Antibody interface design against a halobacterial Lrp/AsnC regulator

The target is an Lrp/AsnC family transcriptional regulator from Halobacteria, possibly a single domain of it: MDMANIRLNDADEAILQHLRDGRVTAAFLAKRTDWEREYLTQRLIRLDEHDLVQNLEGVGLYELLDEPVQA

The starting design is an antibody Fv: VH: QVQLQQSGPRLVRPSQTLSLTCAISGDSSTVKGKSWSWIRQSPSRGLEWLGRTYKDDDDLNYYAVSVKSRITVNPDTSRNQFTLQLNSVTPEDTALYYCARSSDDKDAGFASFYWGQGTLVTVSS VL: QSALTQPASVSGSPGQSITISCTGTSSDIGRYNYVSWYQQHPDKAPKVLLYDVSKRASGVSSRFSGSKSGNTASLTISGLQAEDQADYHCSSVDSSMLPVFGGGTKLTVL

Backbone model:
């Protein structure tokens, strides 16, 4: 069973695209996208809960762990 | 300029569901694209954040641990409002309830910039 | 769910400066810069004064300033005025990035 088989929305896909270039914070993403910083934080938390990203040292700096695989 | 108008009952019996509505009006502000919260206030607990919704192509909702088994916050784009439902209420749910919205500045986080007028809800037999 | 600790009351005279503290932990205030302060007059909804520790909301007087050091955030009101008499609430996020509030501080202007 593929571990990356979750539903993603446009904000999730934008987050993952930026993570391919390096670690991000919600504040950084808010400057590079049209979404609110608070919303991006909540999407990052959800991605972390599904083991796609992780919050480094719990300080809001995220890195990519895995990418969803299309079936 | 954005205005939040609350409505709902002021007296609810124990074990019933508390339902509140927050209607949004003013400029071009709509439910979609902003974070919407319910916050309550009581003398014993002060301000207490209850939950938040963000309407996108899905609804992203988060709830305080203390109420997450009983709470639902629903956005309603067709009526330009959002609602609170709190199930199985007890006298400890007696409080002044506020709805609130995030900032116009998308870079401001976790602060509530627009507040409704407040609805005092008493849970009593 | 972590409570932020504020003094229950503070007082000051017109023209003085006062500081209201908001103490959390290394998992909230000590970790993130998402501190907000709200002013609340009797029978009114809270009004945001500061967000992100030290940024003033639109229309808020420069007499209100914010800072943090370690696990403690501070709101300073300079040039205290009678209309500053109100309740003041701090807010941050907990380790799960969910909003939490302090217990509130009643400011009396004598």
């Amino acid at each position: 069973m593929d571990m990356a088989n979750i539903r993603l929305n446009d904000a999730d896909e934008a987050i993952l695209q930026h993570l391919r270039d390096g670690r991000v914070t919600a504040a950084f993403l808010a400057k590079r996208t049209d979404w609110e910083r608070e919303y991006l934080t909540q999407r990052l938390i959800r991605l972390d809960e599904h083991d796609l990203v992780q919050n480094l040292e719990g300080v809001g700096l995220y890195e990519l762990l895995d990418e969803p695989v299309q079936a | 300029q954005v205005q939040l108008q609350q409505s709902g009952p002021r007296l609810v019996r124990p074990s019933q569901t508390l339902s509140l509505t927050c209607a949004i009006s003013g400029d071009s502000s709509t439910v979609k694209g902003k974070s919407w919260s319910w916050i309550r206030q009581s003398p014993s607990r002060g301000l207490e954040w209850l939950g938040r919704t963000y309407k996108d192509d899905d609804d992203l909702n988060y709830y305080a641990v203390s109420v997450k088994s009983r709470i639902t916050v629903n956005p309603d784009t067709s009526r330009n409002q959002f609602t609170l439902q709190l199930n199985s209420v007890t006298p400890e749910d007696t409080a002044l309830y506020y709805c609130a919205r995030s900032s116009d500045d998308k870079d401001a986080g976790f602060a509530s910039f627009y507040w409704g007028q407040g609805t005092l809800v008493t849970v009593s037999s | 769910q972590s409570a932020l600790t504020q003094p229950a009351s503070v007082s000051g005279s017109p023209g003085q400066s006062i500081t209201i503290s908001c103490t959390g932990t290394s998992s909230d205030i000590g970790r993130y810069n998402y501190v907000s302060w709200y002013q609340q007059h009797p029978d009114k909804a809270p009004k945001v004064l500061l967000y992100d520790v030290s940024k003033r909301a639109s229309g808020v007087s420069s007499r209100f300033s914010g800072s943090k050091s370690g696990n403690t955030a501070s709101l300073t009101i300079s040039g205290l005025q009678a209309e500053d008499q109100a309740d003041y609430h701090c807010s941050s996020v907990d380790s799960s990035m969910l909003p939490v509030f302090g217990g509130g501080t009643k400011l009396t202007v004598l």

The site centers on a target loop, Thr33 to Glu36, and the following helix, which presents charged Arg37, Glu38 and Arg43 alongside Tyr39, Thr41, Gln42 and Ile45. Target Asn9, Asp10 and Lys31 lie nearby. Numbering is sequential along each chain and follows no antibody scheme. All structures and binding effects described here are computed predictions, not experimental observations.

Light-chain D52Y, in CDR-L2, is predicted to bind far worse than the starting design. The aspartate forms a salt bridge with target Arg37, and the mutant cannot be placed reliably on the target. Replacing the arginine's charge partner with a bulky neutral ring is a likely cause.

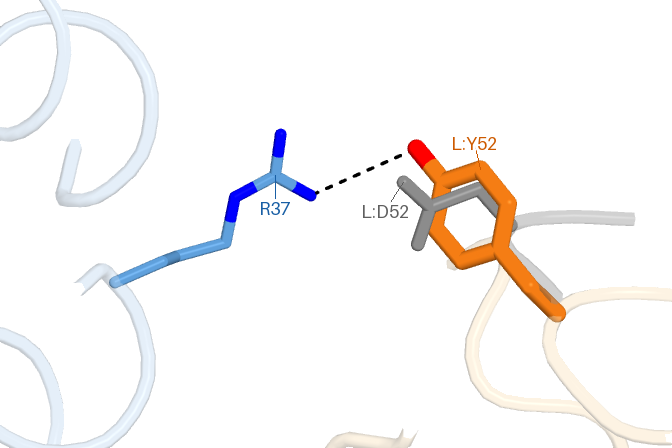
Light-chain D52Y beside target Arg37, with the old side chain in gray, the new one in orange and the target in blue. These views use one predicted model apiece and draw its polar contacts as dashes; the text counts only contacts that most of the models share.

Combining heavy-chain G109K with light-chain Y32H and D52S is predicted to be severely damaging. Originally the glycine grazes target Arg37, the tyrosine grazes target Gly58, and the aspartate pairs with Arg37. No dependable binding mode emerges. Removing a negative charge while adding a positive one near the arginine may be responsible, but the substitutions are not separated here.

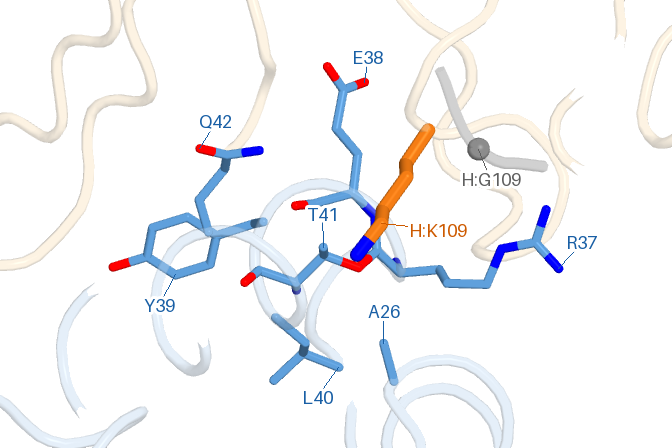
Heavy-chain G109K laid onto the earlier design's pose, near target Arg37, Glu38 and Thr41.

With heavy-chain D58P, in CDR-H2, the modelled interface improves, and this mutant becomes the best design so far. The aspartate's hydrogen bond to target Asn9 and salt bridge to Arg43 disappear, and proline makes no lasting contact. Elsewhere, heavy-chain Val31 now rests against target Glu36, and heavy-chain Lys32 meets target Trp35 and bonds backbone to backbone with Asp34. Heavy-chain Tyr54 and Asp56 lose contact with target Glu36 and Tyr39, respectively. Proline restricts the backbone, so it may reshape CDR-H2 in a way that lets CDR-H1 engage the target loop.

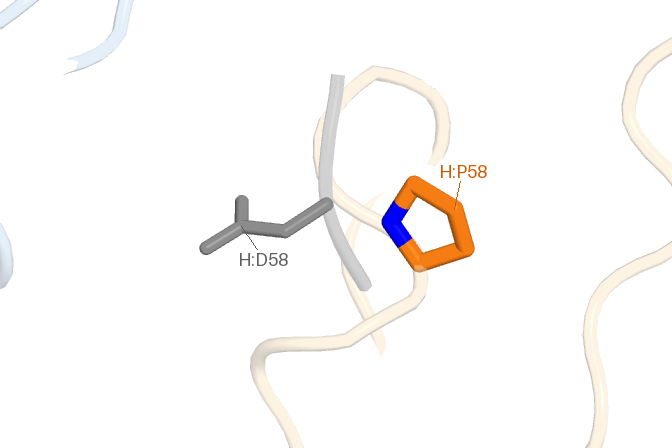
Heavy-chain D58P, with the old binder laid onto the new pose and no target residue close enough to draw.

Heavy-chain S102Y, in CDR-H3, is predicted to bind worse than the D58P design. Serine hydrogen-bonds to target Glu36, whereas tyrosine lies against Glu38. Heavy-chain Ser35 and the Phe110 backbone lose their hydrogen bonds to target Glu38, suggesting that the ring crowds a polar network suited to a small hydroxyl side chain.

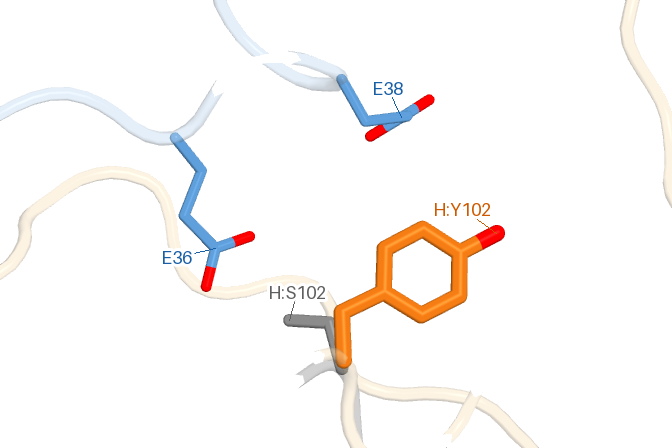
Heavy-chain S102Y with target Glu36 and Glu38.

Heavy-chain G33Y, in CDR-H1, is predicted to be damaging. Glycine only brushes the target, while tyrosine settles against target Trp35 and Tyr39. However, neighboring heavy-chain Lys32 loses its backbone hydrogen bond with target Glu36. The added aromatic contact apparently does not repay the disturbed backbone pairing.

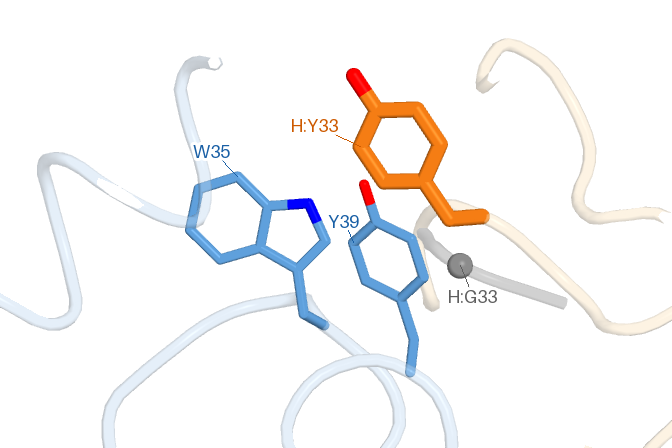
Heavy-chain G33Y with target Trp35 and Tyr39.

Heavy-chain D107E, in CDR-H3, is predicted to be tolerated, with essentially no change, and is not carried forward. Glutamate keeps the backbone hydrogen bond to target Arg37, and its longer side chain reaches target Lys31 for a salt bridge. Heavy-chain Lys106 meanwhile loses contact with target Trp35, which may cancel the gain.

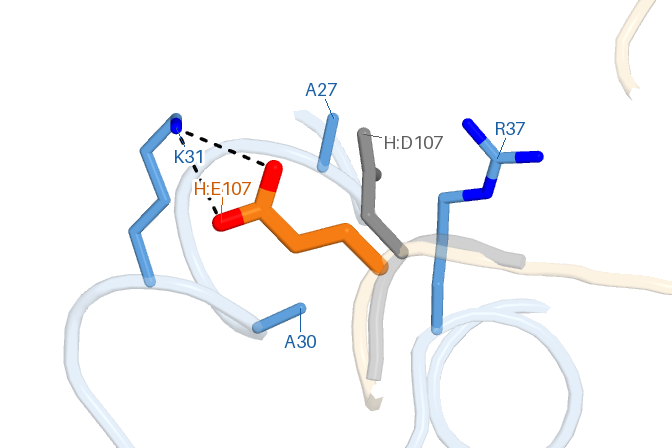
Heavy-chain D107E with target Ala27, Ala30, Lys31 and Arg37.

The modelled interface deteriorates sharply with heavy-chain Y54P. In the best design so far, this CDR-H2 tyrosine hydrogen-bonds to target Glu38 and lies across Glu38, Tyr39 and Gln42. The mutant has no trustworthy bound structure. Proline supplies neither the aromatic surface nor the hydroxyl, and it may also distort the loop.

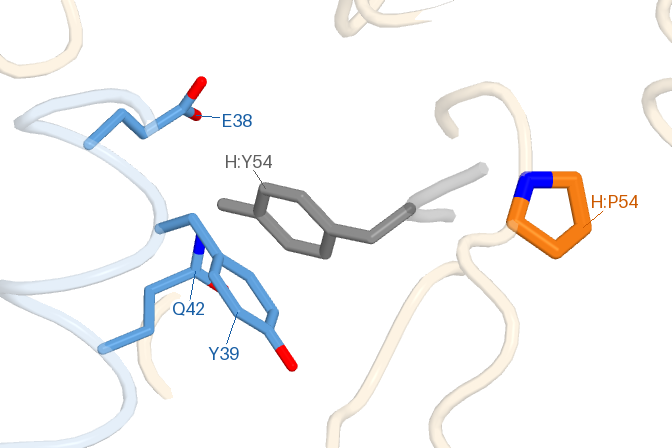
Heavy-chain Y54P with target Glu38, Tyr39 and Gln42.

A mutant carrying heavy-chain Y54L, D57Y and F110N is predicted to bind far worse. Besides the tyrosine, it replaces an aspartate that bonds to target Tyr39 and Arg43 and a phenylalanine that covers target Glu38 and Thr41. Its placement is uncertain. Stripping aromatic rings from the target helix is a plausible cause, though no single substitution can be blamed.

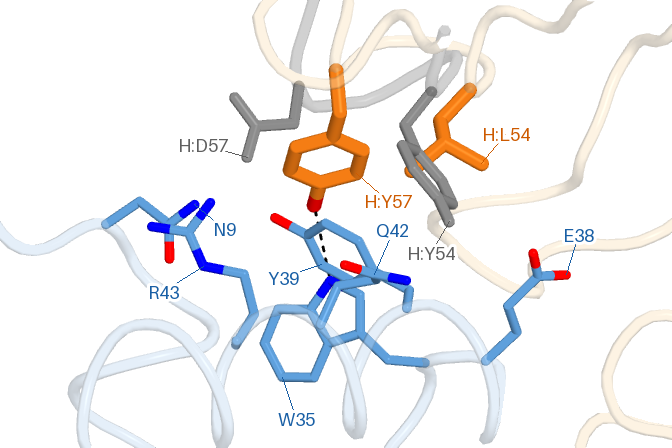
Heavy-chain D57Y and Y54L near target Trp35, Glu38, Tyr39, Gln42 and Arg43.

Heavy-chain K34Q and S35T together with light-chain Y34F are predicted to be damaging. Heavy-chain position 34 still skims target Glu36, and the light-chain ring still leans on target Arg37. Threonine keeps serine's hydrogen bond to target Glu38 and adds one to Glu36, but heavy-chain Tyr54 loses its own bond to Glu38. The extra methyl group may disturb that arrangement, although the other substitutions could contribute.

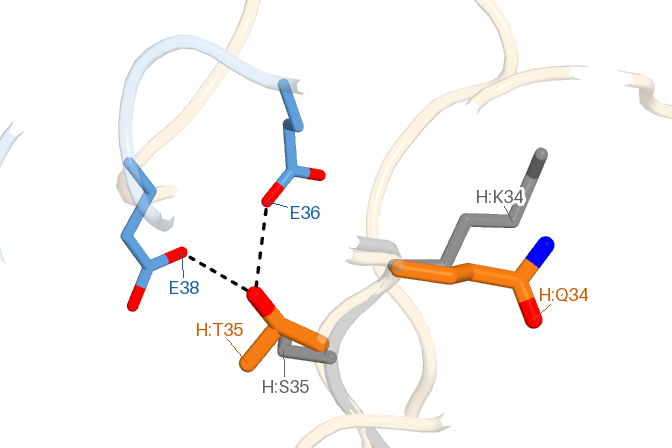
Heavy-chain S35T and K34Q with target Glu36 and Glu38.

With heavy-chain K32H the modelled interface deteriorates. Histidine retains lysine's contacts with target Asp34, Trp35 and Glu36, so the local contacts do not explain the result. The cost may be indirect: despite gains elsewhere in CDR-H1, heavy-chain Ser102 loses its bond to target Glu36, and heavy-chain Lys106 no longer rests on target Asp34 and Trp35.

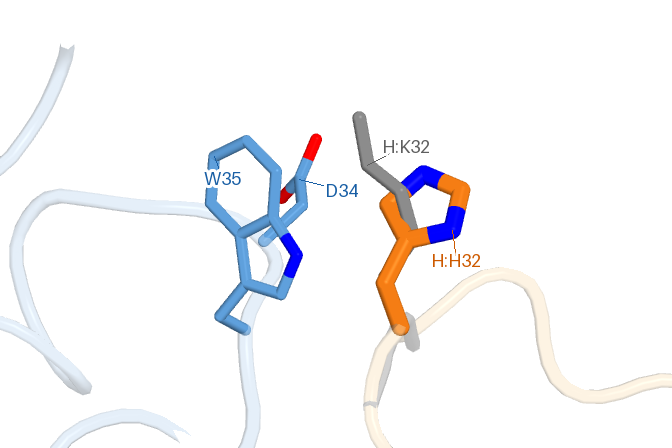
Heavy-chain K32H with target Asp34 and Trp35.

Heavy-chain D57L is predicted to be strongly damaging. The aspartate hydrogen-bonds to target Tyr39 and forms a salt bridge with Arg43. A leucine side chain can do neither, and no reliable complex is obtained, which suggests that this position needs some capacity for polar bonding.

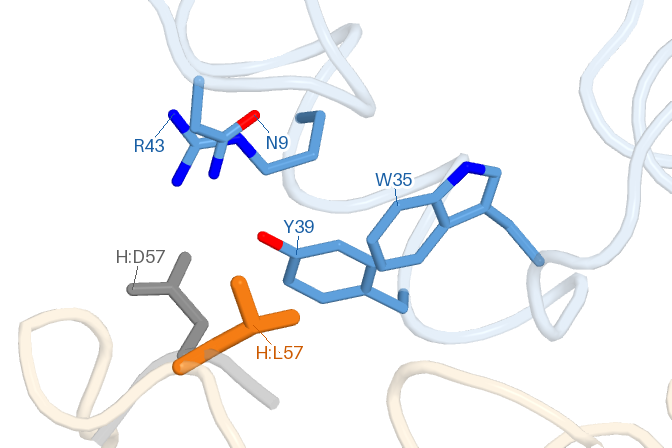
Heavy-chain D57L with target Asn9, Trp35, Tyr39 and Arg43.

The heavy-chain S103K, K106Y and D107Y mutant is predicted to bind much worse. The serine has little contact, but the original lysine hydrogen-bonds to the backbone of target Ala30 and Thr33, and the main chain of both the lysine and the aspartate bonds to target Arg37. The mutant finds no convincing orientation, perhaps because adjacent bulky rings cannot fit this closely held stretch of CDR-H3.

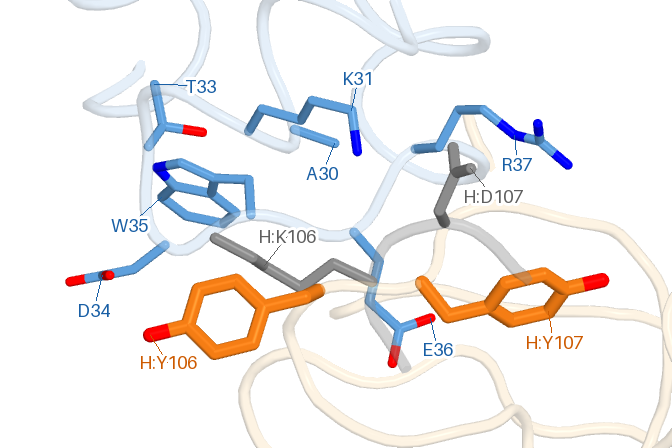
Heavy-chain K106Y and D107Y laid onto the earlier design's pose, near target Ala30, Lys31, Thr33 and Arg37.

When heavy-chain D56Y and D107T accompany light-chain R31F, the modelled interface deteriorates greatly. Heavy-chain Asp56 and light-chain Arg31 make only glancing contact with target Trp35 and Gly58, respectively, and heavy-chain Asp107 bonds to target Arg37 through its backbone. These contacts do not readily explain why the mutant lacks a well-defined position on the target.

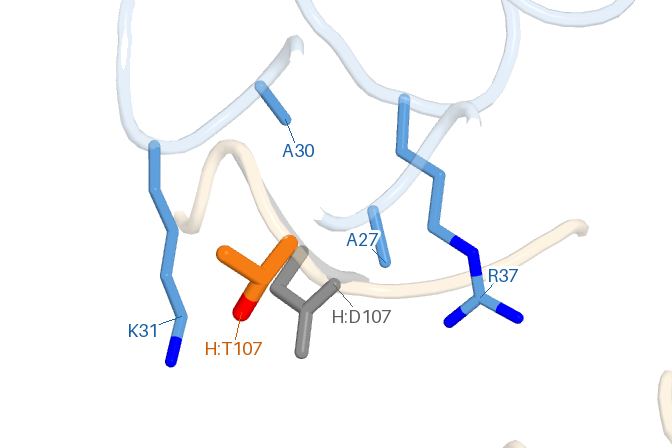
Heavy-chain D107T with target Ala27, Ala30, Lys31 and Arg37.

Heavy-chain Y54F and K106E with light-chain D52R are predicted to be highly damaging. The substitutions remove the hydroxyl that bonds to target Glu38, put an acid where lysine donates hydrogen bonds to the target backbone, and set a positive charge opposite target Arg37. Any of these could hurt, and the bound structure is too uncertain to distinguish them.

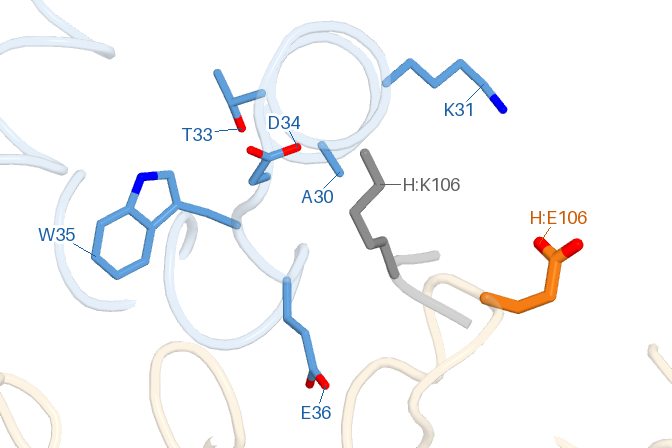
Heavy-chain K106E laid onto the earlier design's pose, near target Ala30, Thr33, Asp34 and Trp35.

Heavy-chain D57Y and D104G with light-chain M97L are predicted to be advantageous, and all three join D58P in the best design so far. Tyrosine gives up the aspartate's polar bonds but lies against target Trp35 and Tyr39 and hydrogen-bonds to Trp35. Heavy-chain Asp59 takes over the salt bridge to target Arg43 and also reaches Arg46. The glycine backbone bonds to target Glu36, where the former aspartate had no stable contact, and leucine sits against target Ile45, which methionine only brushed.

Heavy-chain Ser35 and Tyr62 lose their bonds to target Glu38 and Gln42, respectively, and the net gain cannot be assigned to one substitution. The result does show that D57Y, previously part of a poor combination, can be accommodated. Unlike leucine at that position, tyrosine offers a hydrogen-bonding group as well as surface.

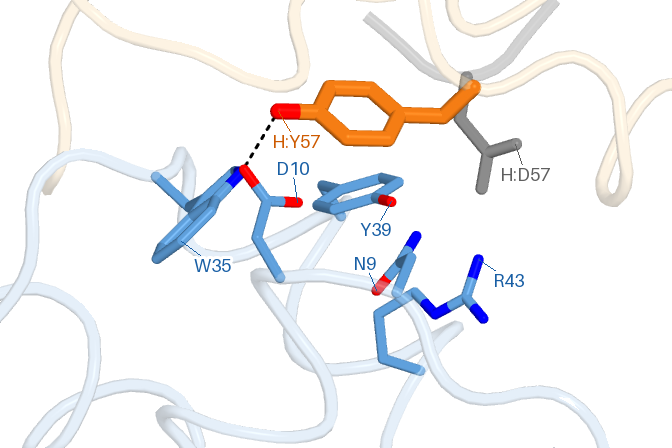
Heavy-chain D57Y with target Asn9, Asp10, Trp35, Tyr39 and Arg43.

Heavy-chain G109K, added alone to this design, is predicted to bind far worse. Glycine scarcely meets target Arg37 and Glu38, whereas lysine presses against both and brings its positive charge close to the arginine. Other contacts shift, including loss of the bridge between heavy-chain Asp59 and target Arg46. Repulsion and crowding are likely causes, consistent with the earlier mutant containing G109K.

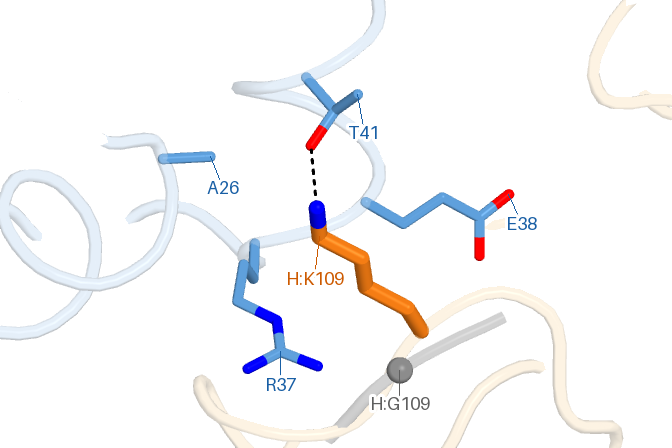
Heavy-chain G109K with target Ala26, Arg37, Glu38 and Thr41.

Light-chain L97V, in CDR-L3, is predicted to bind better and is kept in the best design so far. Valine preserves the hydrophobic contact with target Ile45 and adds a backbone hydrogen bond to target Gln42. The shorter side chain probably lets the loop approach the helix more closely.

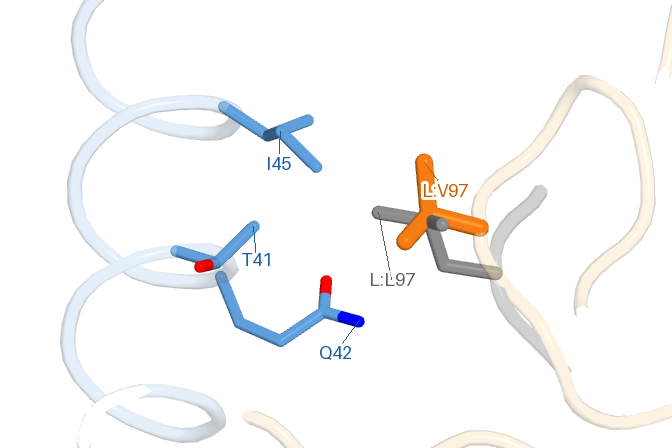
Light-chain L97V with target Thr41, Gln42 and Ile45.

The modelled interface deteriorates severely with heavy-chain V31P, K32R and G33K. The original segment follows target Asp34, Trp35 and Glu36 through close contact and backbone hydrogen bonds, and the mutant cannot be positioned with confidence. Adding proline and removing glycine both restrict backbone shape, which may prevent that pairing.

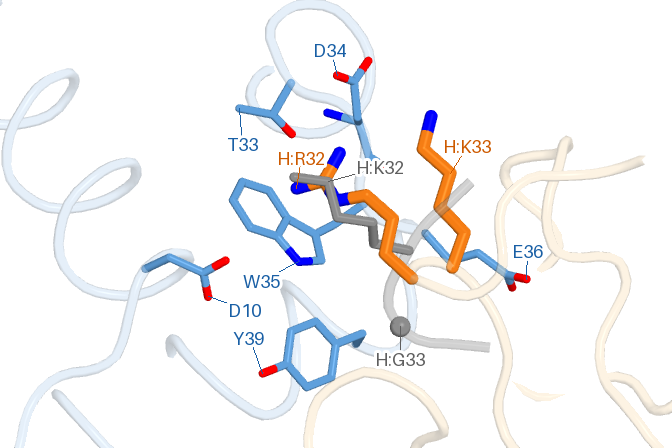
Heavy-chain K32R and G33K laid onto the earlier design's pose, near target Asp34, Trp35, Glu36 and Tyr39.

The best design overall carries heavy-chain D57Y, D58P and D104G with light-chain M97V. It has a confidently modelled interface and is predicted to bind far better than the starting design.

Its sequence is: VH: QVQLQQSGPRLVRPSQTLSLTCAISGDSSTVKGKSWSWIRQSPSRGLEWLGRTYKDYPDLNYYAVSVKSRITVNPDTSRNQFTLQLNSVTPEDTALYYCARSSGDKDAGFASFYWGQGTLVTVSS VL: QSALTQPASVSGSPGQSITISCTGTSSDIGRYNYVSWYQQHPDKAPKVLLYDVSKRASGVSSRFSGSKSGNTASLTISGLQAEDQADYHCSSVDSSVLPVFGGGTKLTVL

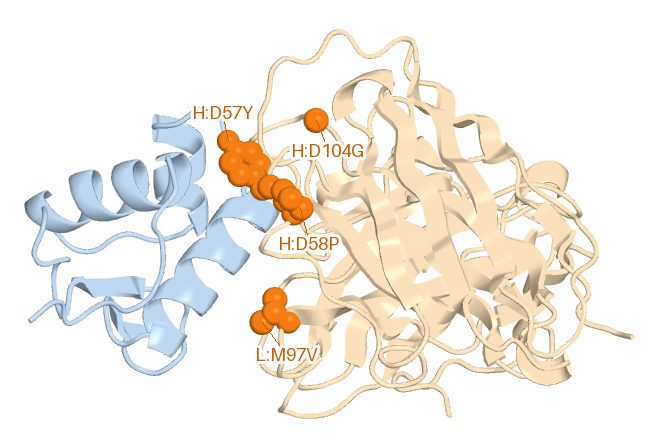
The final complex, with the target in pale blue, the binder in pale orange and side chains that differ from the start as orange spheres.

The predictions favor a binder that follows the target loop with hydrogen bonds and covers the adjoining helix with aromatic and aliphatic side chains. Target Thr33 to Glu36 is held by heavy-chain Val31, Lys32 and Lys106, the small hydroxyl of Ser102 and the backbone of Gly104. Heavy-chain Tyr54 and Tyr57 combine ring contact with hydrogen bonding around target Trp35, Glu38 and Tyr39, while heavy-chain Leu60 and Phe110 add nonpolar surface. Proline at heavy-chain position 58 appears to help through loop shape, and a compact hydrophobic residue at light-chain position 97 suits target Ile45.

The predictions also favor acidic partners for the target's basic residues: light-chain Asp52 for Arg37, heavy-chain Asp59 for Arg43, and aspartate or glutamate at heavy-chain position 107 for Lys31. They disfavor added positive charge near target Arg37, bulky replacements for heavy-chain Gly33, Ser102 or Gly109, loss of heavy-chain Tyr54, and a purely nonpolar leucine at heavy-chain position 57.